# Designing a minibinder against Asticcacaulis YbeY

The target is endoribonuclease YbeY from Asticcacaulis.

Target sequence: MESPVLVDIEVEHEDWLDVLPEAPHLIQTAIEATFAHLETSQQADIVVLLTDDAEMKDLNKQYRQKNAPTNVLSFPAPKIAGVTDIAHLGDMALGLETCVREAKEQNKTLANHVTHLSIHGALHLLGYDHMVETEAQEMEDLERDVLKSLNIADPYLTDET

Starting binder: QAPPDEDLTIEQRKEYNQARLKVIGRLLREYDPEAYERVKRLIDKVSDEESVALVNAARLRARARALEAKREREAQ

The two are predicted to dock like this:
Amino acid sequence: MESPVLVDIEVEHEDWLDVLPEAPHLIQTAIEATFAHLETSQQADIVVLLTDDAEMKDLNKQYRQKNAPTNVLSFPAPKIAGVTDIAHLGDMALGLETCVREAKEQNKTLANHVTHLSIHGALHLLGYDHMVETEAQEMEDLERDVLKSLNIADPYLTDET
Amino acid sequence: QAPPDEDLTIEQRKEYNQARLKVIGRLLREYDPEAYERVKRLIDKVSDEESVALVNAARLRARARALEAKREREAQ
């Protein structure tokens, strides 16, 4: 079945492929699964930049006015008055070192953590947010559902099954 | 991660536009380098709405060229 979303993975930091060679496939699968779960048929293009903490720090400062690295950033396309059928929803960036550290700290595989963060970023591009508790719970529930469809354990619980 | 607040200063908006361009820059440089250079030159000199249109148009064209290149490789 052909997905309505096209994902273009741009590896800026080559260590991504050394540490997690399947990352491009995992990210594409995660984003496609998110779109499939929400049953959206709108065609969309997404660029995912795979980079490092130094670049994520610069991007986070530029985009969020925070001078610190972060795991994932989503750059939703700004709305343009009178344009309703735009295929471009936005783009994402992931930082390797923070993703590796967090996976270790949370006792997850890097593959599962990157998959979860990709779902999280895609939901942001689709207009979801977590500024208040009710929105955060809705977003987390969607993340759990998409991860379950990929046979990945709930990231908000520790489970050894 | 919410999008930038509408109350951003002019300097913050410039930084936001530069971050967007950086994220997609490899795609643009590879498949539409003339658009990449045009967007770099103009992105901070036009209105926010115009800068969004410039980035979106360049991205769509570069994506179309990337798809054409993929189809060409698969046909060989």
């Amino acid at each position: 079945m052909e997905s309505p979303v096209l994902v273009d993975i741009e590896v800026e930091h080559e260590d991504w492929l050394d540490v997690l060679p399947e990352a491009p496939h995992l990210i594409q699968t995660a984003i496609e699964a998110t779109f499939a779960h929400l049953e959206t048929s709108q065609q969309a293009d997404i660029v995912v930049l795979l980079t490092d903490d130094a670049e994520m720090k610069d991007l986070n400062k530029q985009y969020r006015q925070k001078n610190a690295p972060t795991n994932v950033l989503s750059f939703p396309a700004p709305k343009i008055a009178g344009v309703t059928d735009i295929a471009h929803l936005g783009d994402m960036a992931l930082g390797l070192e923070t993703c590796v550290r967090e996976a270790k700290e949370q006792n997850k595989t890097l593959a599962n953590h990157v998959t979860h963060l990709s779902i999280h970023g895609a939901l942001h591009l689709l207009g979801y947010d977590h500024m208040v508790e009710t929105e955060a719970q809705e977003m987390e529930d969607l993340e759990r559902d998409v991860l379950k469809s990929l046979n990945i354990a709930d990231p908000y619980l520790t489970d050894e099954t | 991660q919410a999008p930038p607040d509408e109350d951003l200063t002019i300097e913050q908006r410039k930084e936001y536009n530069q971050a967007r361009l950086k994220v997609i820059g490899r795609l643009l440089r590879e498949y539409d380098p003339e658009a990449y250079e045009r967007v770099k030159r103009l992105i901070d000199k036009v209105s926010d709405e115009e800068s969004v249109a410039l980035v979106n148009a360049a991205r769509l064209r570069a994506r179309a060229r990337a798809l054409e290149a993929k189809r060409e490789r698969e046909a060989q």

All structures and outcomes here are computed, so the verdicts describe predicted interface quality and none has been tested at the bench.

## 1. R61N

Arg61, in the binder's third helix, makes no lasting contact with the target. With asparagine there, computed binding goes up sharply, and this mutant becomes the current lead.

Asn61 doesn't touch the target either. Elsewhere, binder Lys22 gains a hydrogen bond to target Gln62, but binder Arg20 and Arg26 lose theirs, Val23 leaves target Leu49, and binder Glu30 nears the like-charged target Glu10. These changes don't explain the gain.

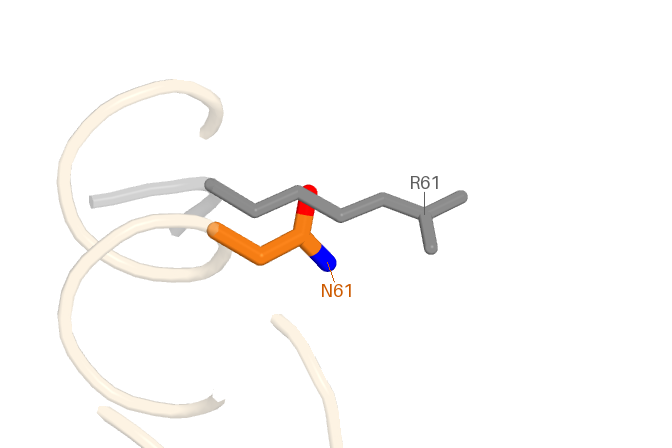
R61N, with no target residue near enough to draw; close-ups show the old side chain in gray, the new one in orange and target residues in blue. In every panel, a dashed line is a polar contact in that particular model; the discussion ignores those that don't recur across predictions.

## 2. Q12E

Binder Gln12, in the first helix, just grazes target Gln65. The replacement is predicted to be very harmful.

Glu12 has no stable partner. Binder Arg26 trades a salt bridge with target Glu10 for a hydrogen bond to the backbone of Val11. The added charge may shift the helix, but the contacts give no clear cause.

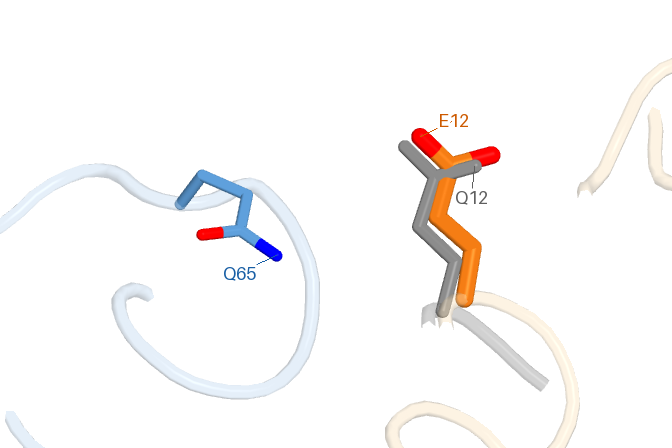
Q12E beside target Gln65.

## 3. R20Y

Arg20, on the binder's first helix, rests against target Pro78. Tyrosine sends computed binding far down.

The mutant has no reliable docked arrangement. A rigid ring may fit poorly where a flexible, positive side chain lay along the target's loop.

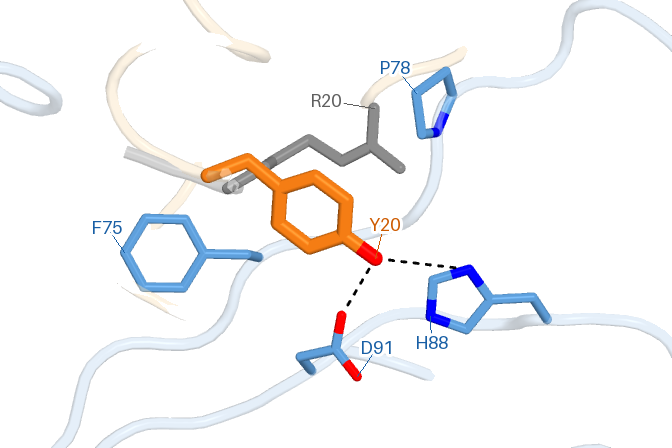
R20Y with target Phe75, Pro78, His88 and Asp91.

## 4. E15R + K22M

Both positions are in the binder's first helix. Glu15 leans on target Gln62, while Lys22 lies against Leu59 and Gln62 and hydrogen-bonds to the latter. The pair is predicted to be harmless but no better, so the current lead stays.

The binder shifts. Arg15 hydrogen-bonds to target Gln65, and Met22 covers Asp58, Leu59 and Gln62. Binder Tyr16 moves from target Tyr63 to Phe75, Pro76 and Ala77, while binder Arg20 and Val23 lose packing. Gains and losses appear to cancel.

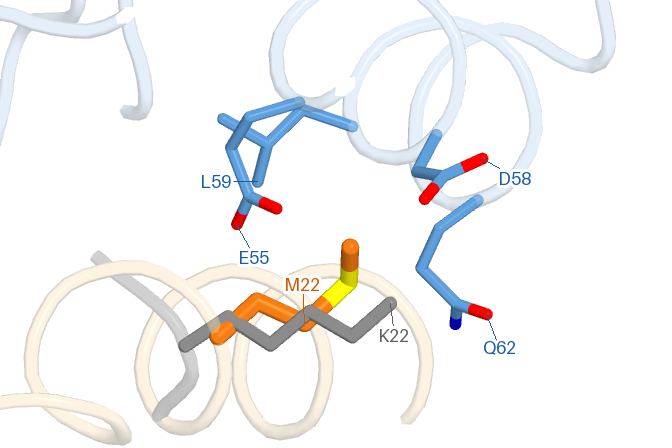
K22M among target Glu55, Asp58, Leu59 and Gln62.

## 5. D5N + Q18M

Asp5, in the binder's opening loop, has no regular partner, and Gln18 in the first helix brushes target Gln62. Computed binding drops steeply.

No dependable complex emerges. The mutant gives up both a negative charge and a polar amide, and either loss could be responsible.

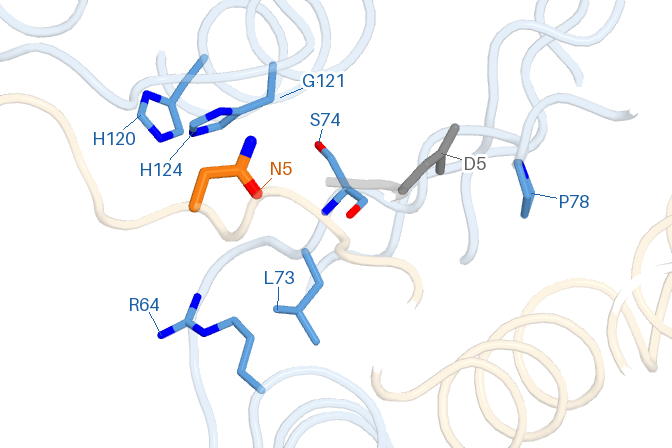
D5N, with the mutant overlaid on the earlier pose, near target Arg64, Leu73, Ser74, Pro78, His120, Gly121 and His124.

## 6. I24L + R63Y

Binder Ile24, in the first helix, sits on target Val47. Arg63, in the third, forms salt bridges with target Asp8 and Asp45. Together the replacements are predicted to be strongly harmful.

Leu24 still reaches Val47, but Tyr63 only rests on Asp45, and the binder moves, making new contacts through residues 7 and 8. Losing both salt bridges on this acidic patch is a plausible cause, though neither replacement is tested alone.

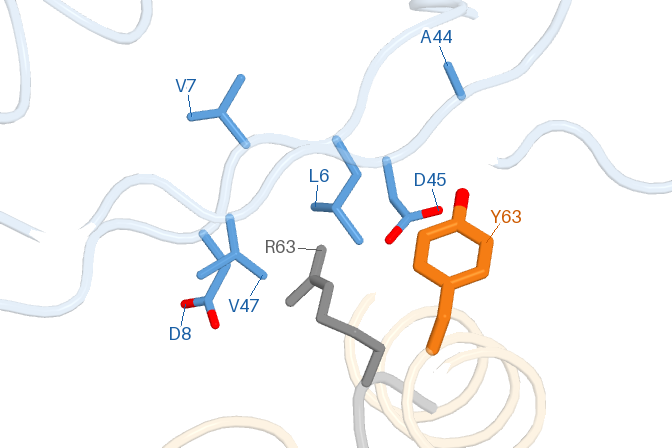
R63Y facing target Leu6, Val7, Asp8, Ala44, Asp45 and Val47.

## 7. V52F

Val52, on the binder's third helix, nestles against target Pro78 and Ile80. With phenylalanine, computed binding falls a long way.

The model can't place this mutant with confidence. The site is hydrophobic, but the ring probably needs more room than the loop allows.

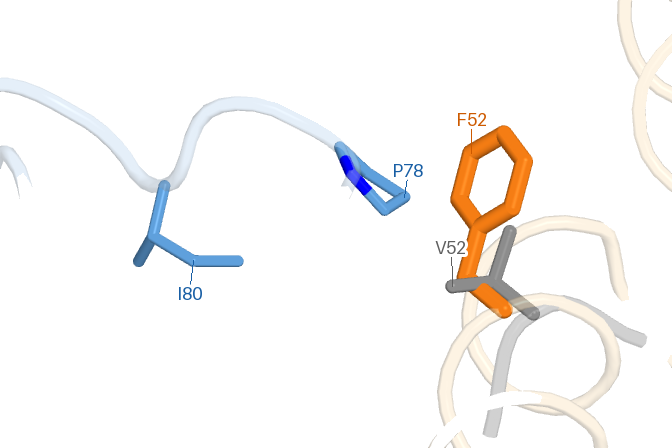
V52F against target Pro78 and Ile80.

## 8. A2L

Ala2, near the binder's N-terminus, touches target Tyr63. Leucine is predicted to be very harmful.

Leu2 finds no steady contact, and new packing by binder Arg59 on target Asp45 and Arg63 on Leu6 doesn't compensate. Perhaps only a small side chain tucks in here, though one lost contact hardly explains so large a drop.

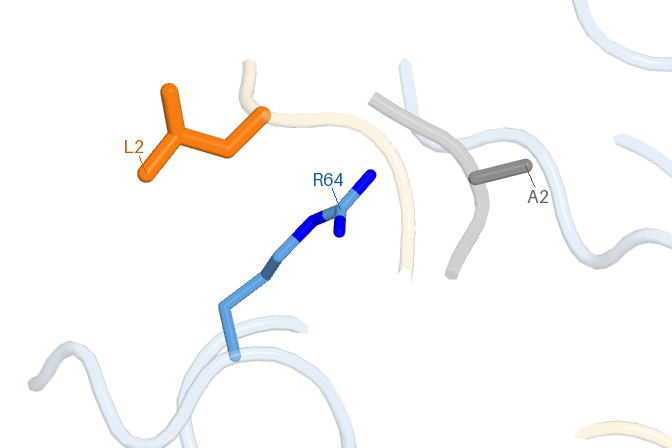
A2L near target Arg64, with the old binder overlaid on the new pose.

## 9. R59Q

Binder Arg59, in the third helix, forms salt bridges with target Asp45 and Asp91, hydrogen-bonds to the Asp45 backbone and lies against His88. Computed binding goes down heavily.

No trustworthy pose remains. Glutamine is shorter and neutral, so it likely leaves the acidic pair without a partner, and apparently nothing else in this mutant fills the gap.

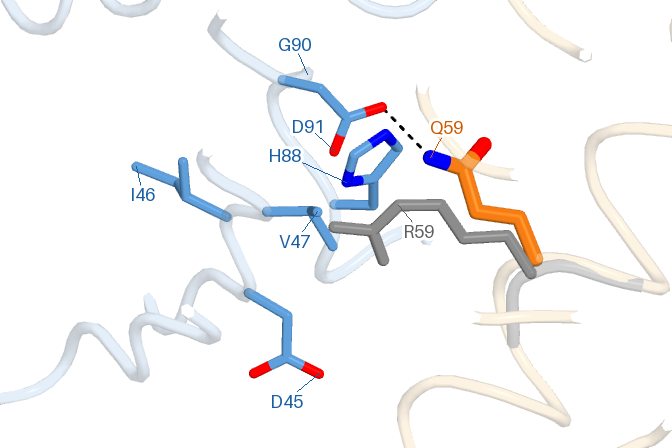
R59Q with target Asp45, Ile46, Val47, His88, Gly90 and Asp91.

## 10. Y16R

Tyr16, in the binder's first helix, lies against target Tyr63. Arginine is predicted to be helpful, and the mutant takes over as the current lead, carrying R61N along.

Arg16 keeps the packing and adds a hydrogen bond to the Tyr63 backbone, probably because its long stem can follow the ring while its tip reaches a carbonyl. Binder Arg26 also gains a salt bridge with target Glu12, and Asn56 meets Ile80. Binder Ala19 leaves target Phe75, but the unfavorable approach of Glu30 to target Glu10 disappears too.

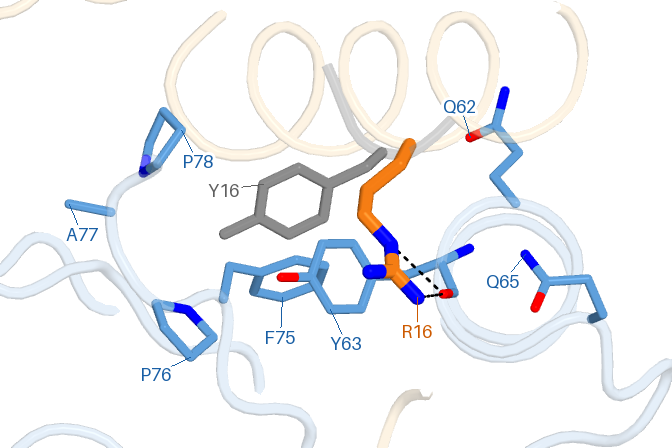
Y16R with target Gln62, Tyr63, Gln65, Phe75, Pro76, Ala77 and Pro78.

## 11. E74K

Glu74, at the end of the binder's third helix, has no consistent target contact. Reversing its charge lowers computed binding.

Lys74 is equally out of reach, and the only new contact is binder Arg59 resting on target Asp45. The interface offers no explanation for the decline.

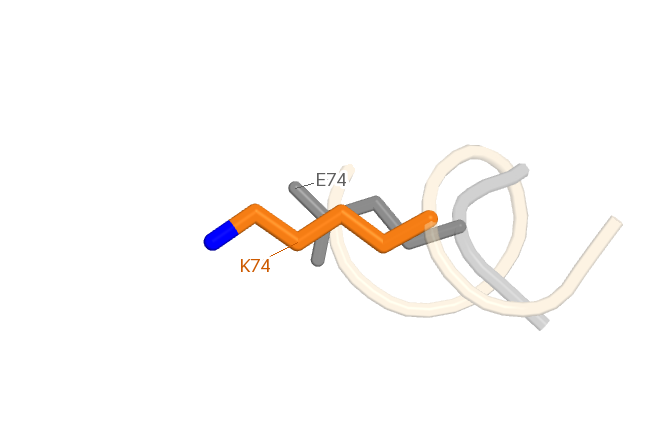
E74K, with no target residue close enough to show.

## 12. Q12E + R41K

Binder Gln12 lightly touches target Gln62 and Gln65, while Arg41, in the second helix, has no steady target partner. The combination is predicted to be severely harmful.

Glu12 settles against Gln65, and Lys41 stays off the interface. Target Leu6 now meets binder Arg63 instead of Leu67. The result echoes mutant 2, but these small changes don't account for it.

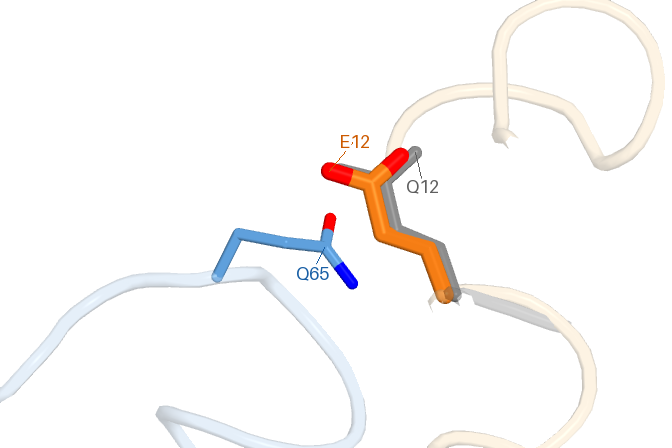
Q12E next to target Gln65.

## 13. R20H

In the current lead, binder Arg20 hydrogen-bonds to target Tyr63 and lies on Pro78. Histidine takes computed binding down by a wide margin.

His20 instead touches target Phe75 and hydrogen-bonds to Asp91, and binder Ala2 loses target Arg64. Both rings tried here fare badly, suggesting that the position needs arginine's reach, flexibility or charge.

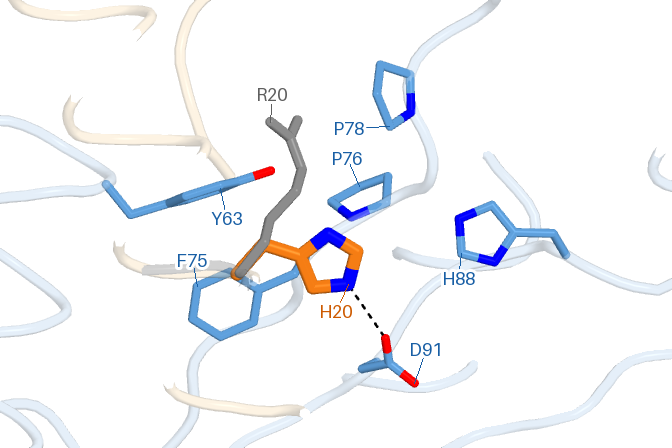
R20H among target Tyr63, Phe75, Pro76, Pro78, His88 and Asp91.

## 14. Q12E + R59M

Binder Gln12 skims target Gln62 and Gln65, and Arg59 ties into target Asp45, Asp91 and His88. Computed binding goes up, and both replacements join R61N and Y16R in the current lead.

Neither Glu12 nor Met59 holds a target contact. Binder Gln18 gains a hydrogen bond to target Gln62, Arg20 gains one to the Pro76 backbone, and Asn56 replaces Val52 on Pro78. Binder Glu15 loses its hydrogen bond, and Arg26 its salt bridge.

In this design, binder Arg63 occupies the Asp45, His88 and Asp91 site, as though the third helix has slid by a turn. That could explain why losing Arg59 is tolerated here but not in mutant 9. Q12E does badly in its other settings and R59M is never tried alone, so the credit belongs to the pair.

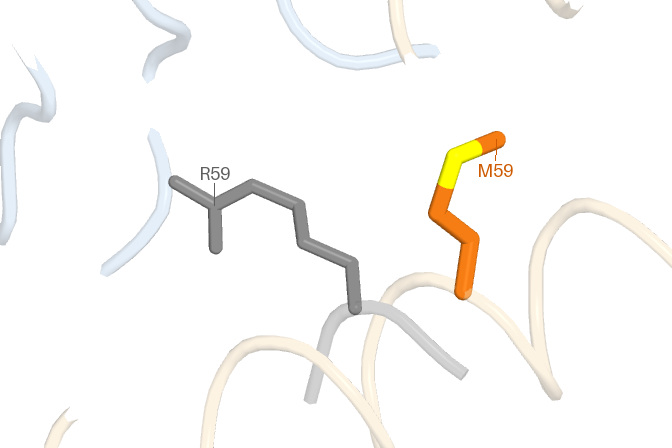
R59M, with the old binder overlaid on the new pose and no target residue within drawing range.

## 15. R16L + N17Y

Binder Arg16 lies on target Tyr63 and hydrogen-bonds to its backbone, while neighboring Asn17 barely reaches Pro78. This mutant is predicted to be harmful.

Leu16 keeps the packing but cannot make the hydrogen bond, and Tyr17 has no lasting contact. Binder Glu15 regains its bond to target Gln62. The missing backbone bond would fit the lesson of mutant 10, although Tyr17 may contribute.

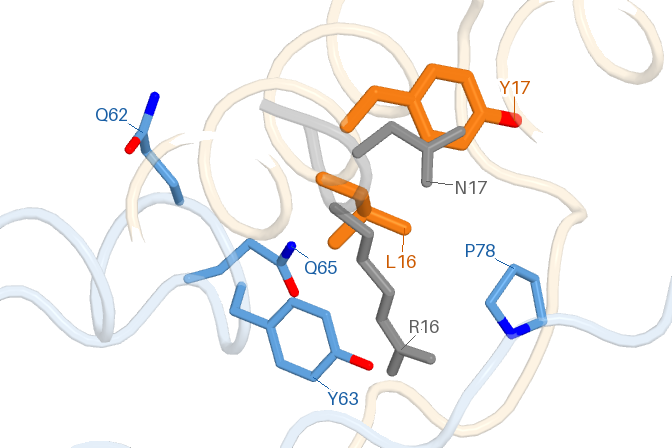
R16L + N17Y with target Gln62, Tyr63, Gln65 and Pro78.

## 16. I24V

Binder Ile24 makes a hydrophobic contact with target Val47. Valine is predicted to be harmless, with no real gain, and is not carried forward.

Val24 keeps that contact, so isoleucine's extra carbon seems to add little.

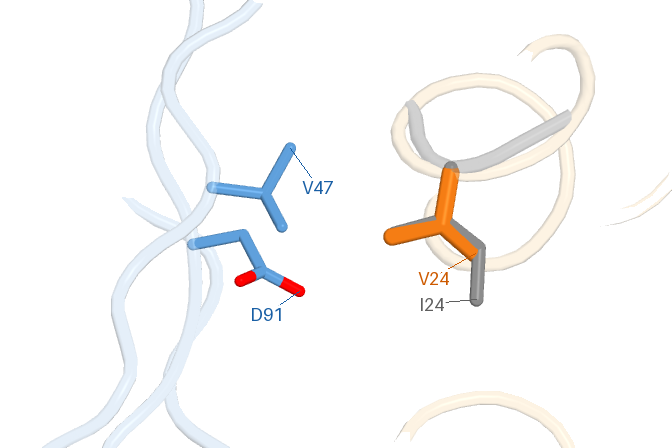
I24V near target Val47 and Asp91.

## 17. D5E

Asp5, in the binder's opening loop, grazes target Tyr63 and Pro78. Computed binding is about unchanged, and the current lead stands.

Glu5 only brushes Tyr63. A slightly longer side chain with the same charge probably matters little at this fringe.

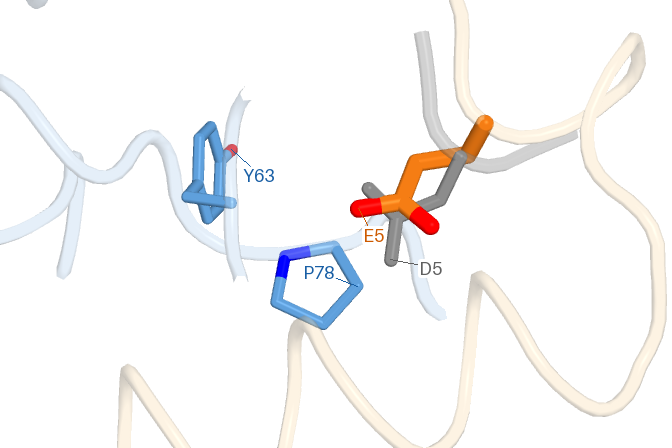
D5E near target Tyr63 and Pro78.

## What the predictions favor

The best design is mutant 14, carrying Q12E + Y16R + R59M + R61N, with computed binding far above that of the starting binder.

Final binder: QAPPDEDLTIEERKERNQARLKVIGRLLREYDPEAYERVKRLIDKVSDEESVALVNAAMLNARARALEAKREREAQ

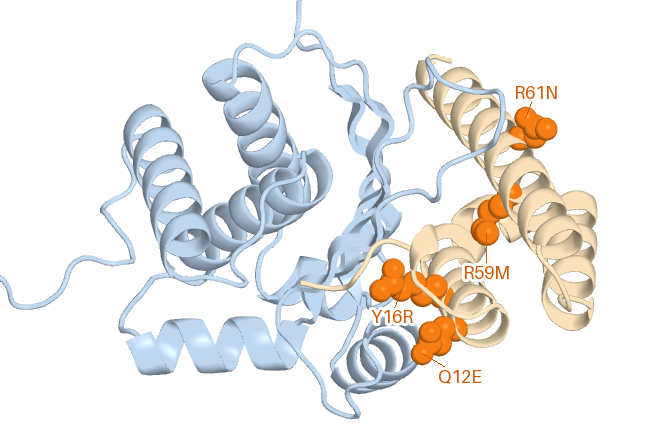
The whole final complex, with the target in pale blue, the binder in pale orange and side chains changed from the start as orange spheres.

On the first helix, the predictions favor long hydrogen-bond donors around target Tyr63. Binder Arg16 bonds to its backbone, and Arg20 spans Tyr63, Pro76 and Pro78. Binder Gln18 and Lys22 bond to target Gln62. Compact hydrophobic residues complete this face, with Val23 on target Leu59 and Phe75, and isoleucine or valine at 24 on Val47.

On the third helix, they favor positive side chains facing the target's acidic strands. Binder Arg63 engages target Asp45, His88 and Asp91, Lys70 pairs with Asp8 and Glu10, and Arg71 with Asp45. Binder Asn56 and Leu60 cover the loop around target Ile80.

The predictions argue against rings at binder position 20, extra bulk at 2 or 52, and removing an arginine from the acidic patch unless another takes its place. Positions without target contacts, such as 61 and 74, can still move computed binding, and a replacement like Q12E needs judging together with its companions.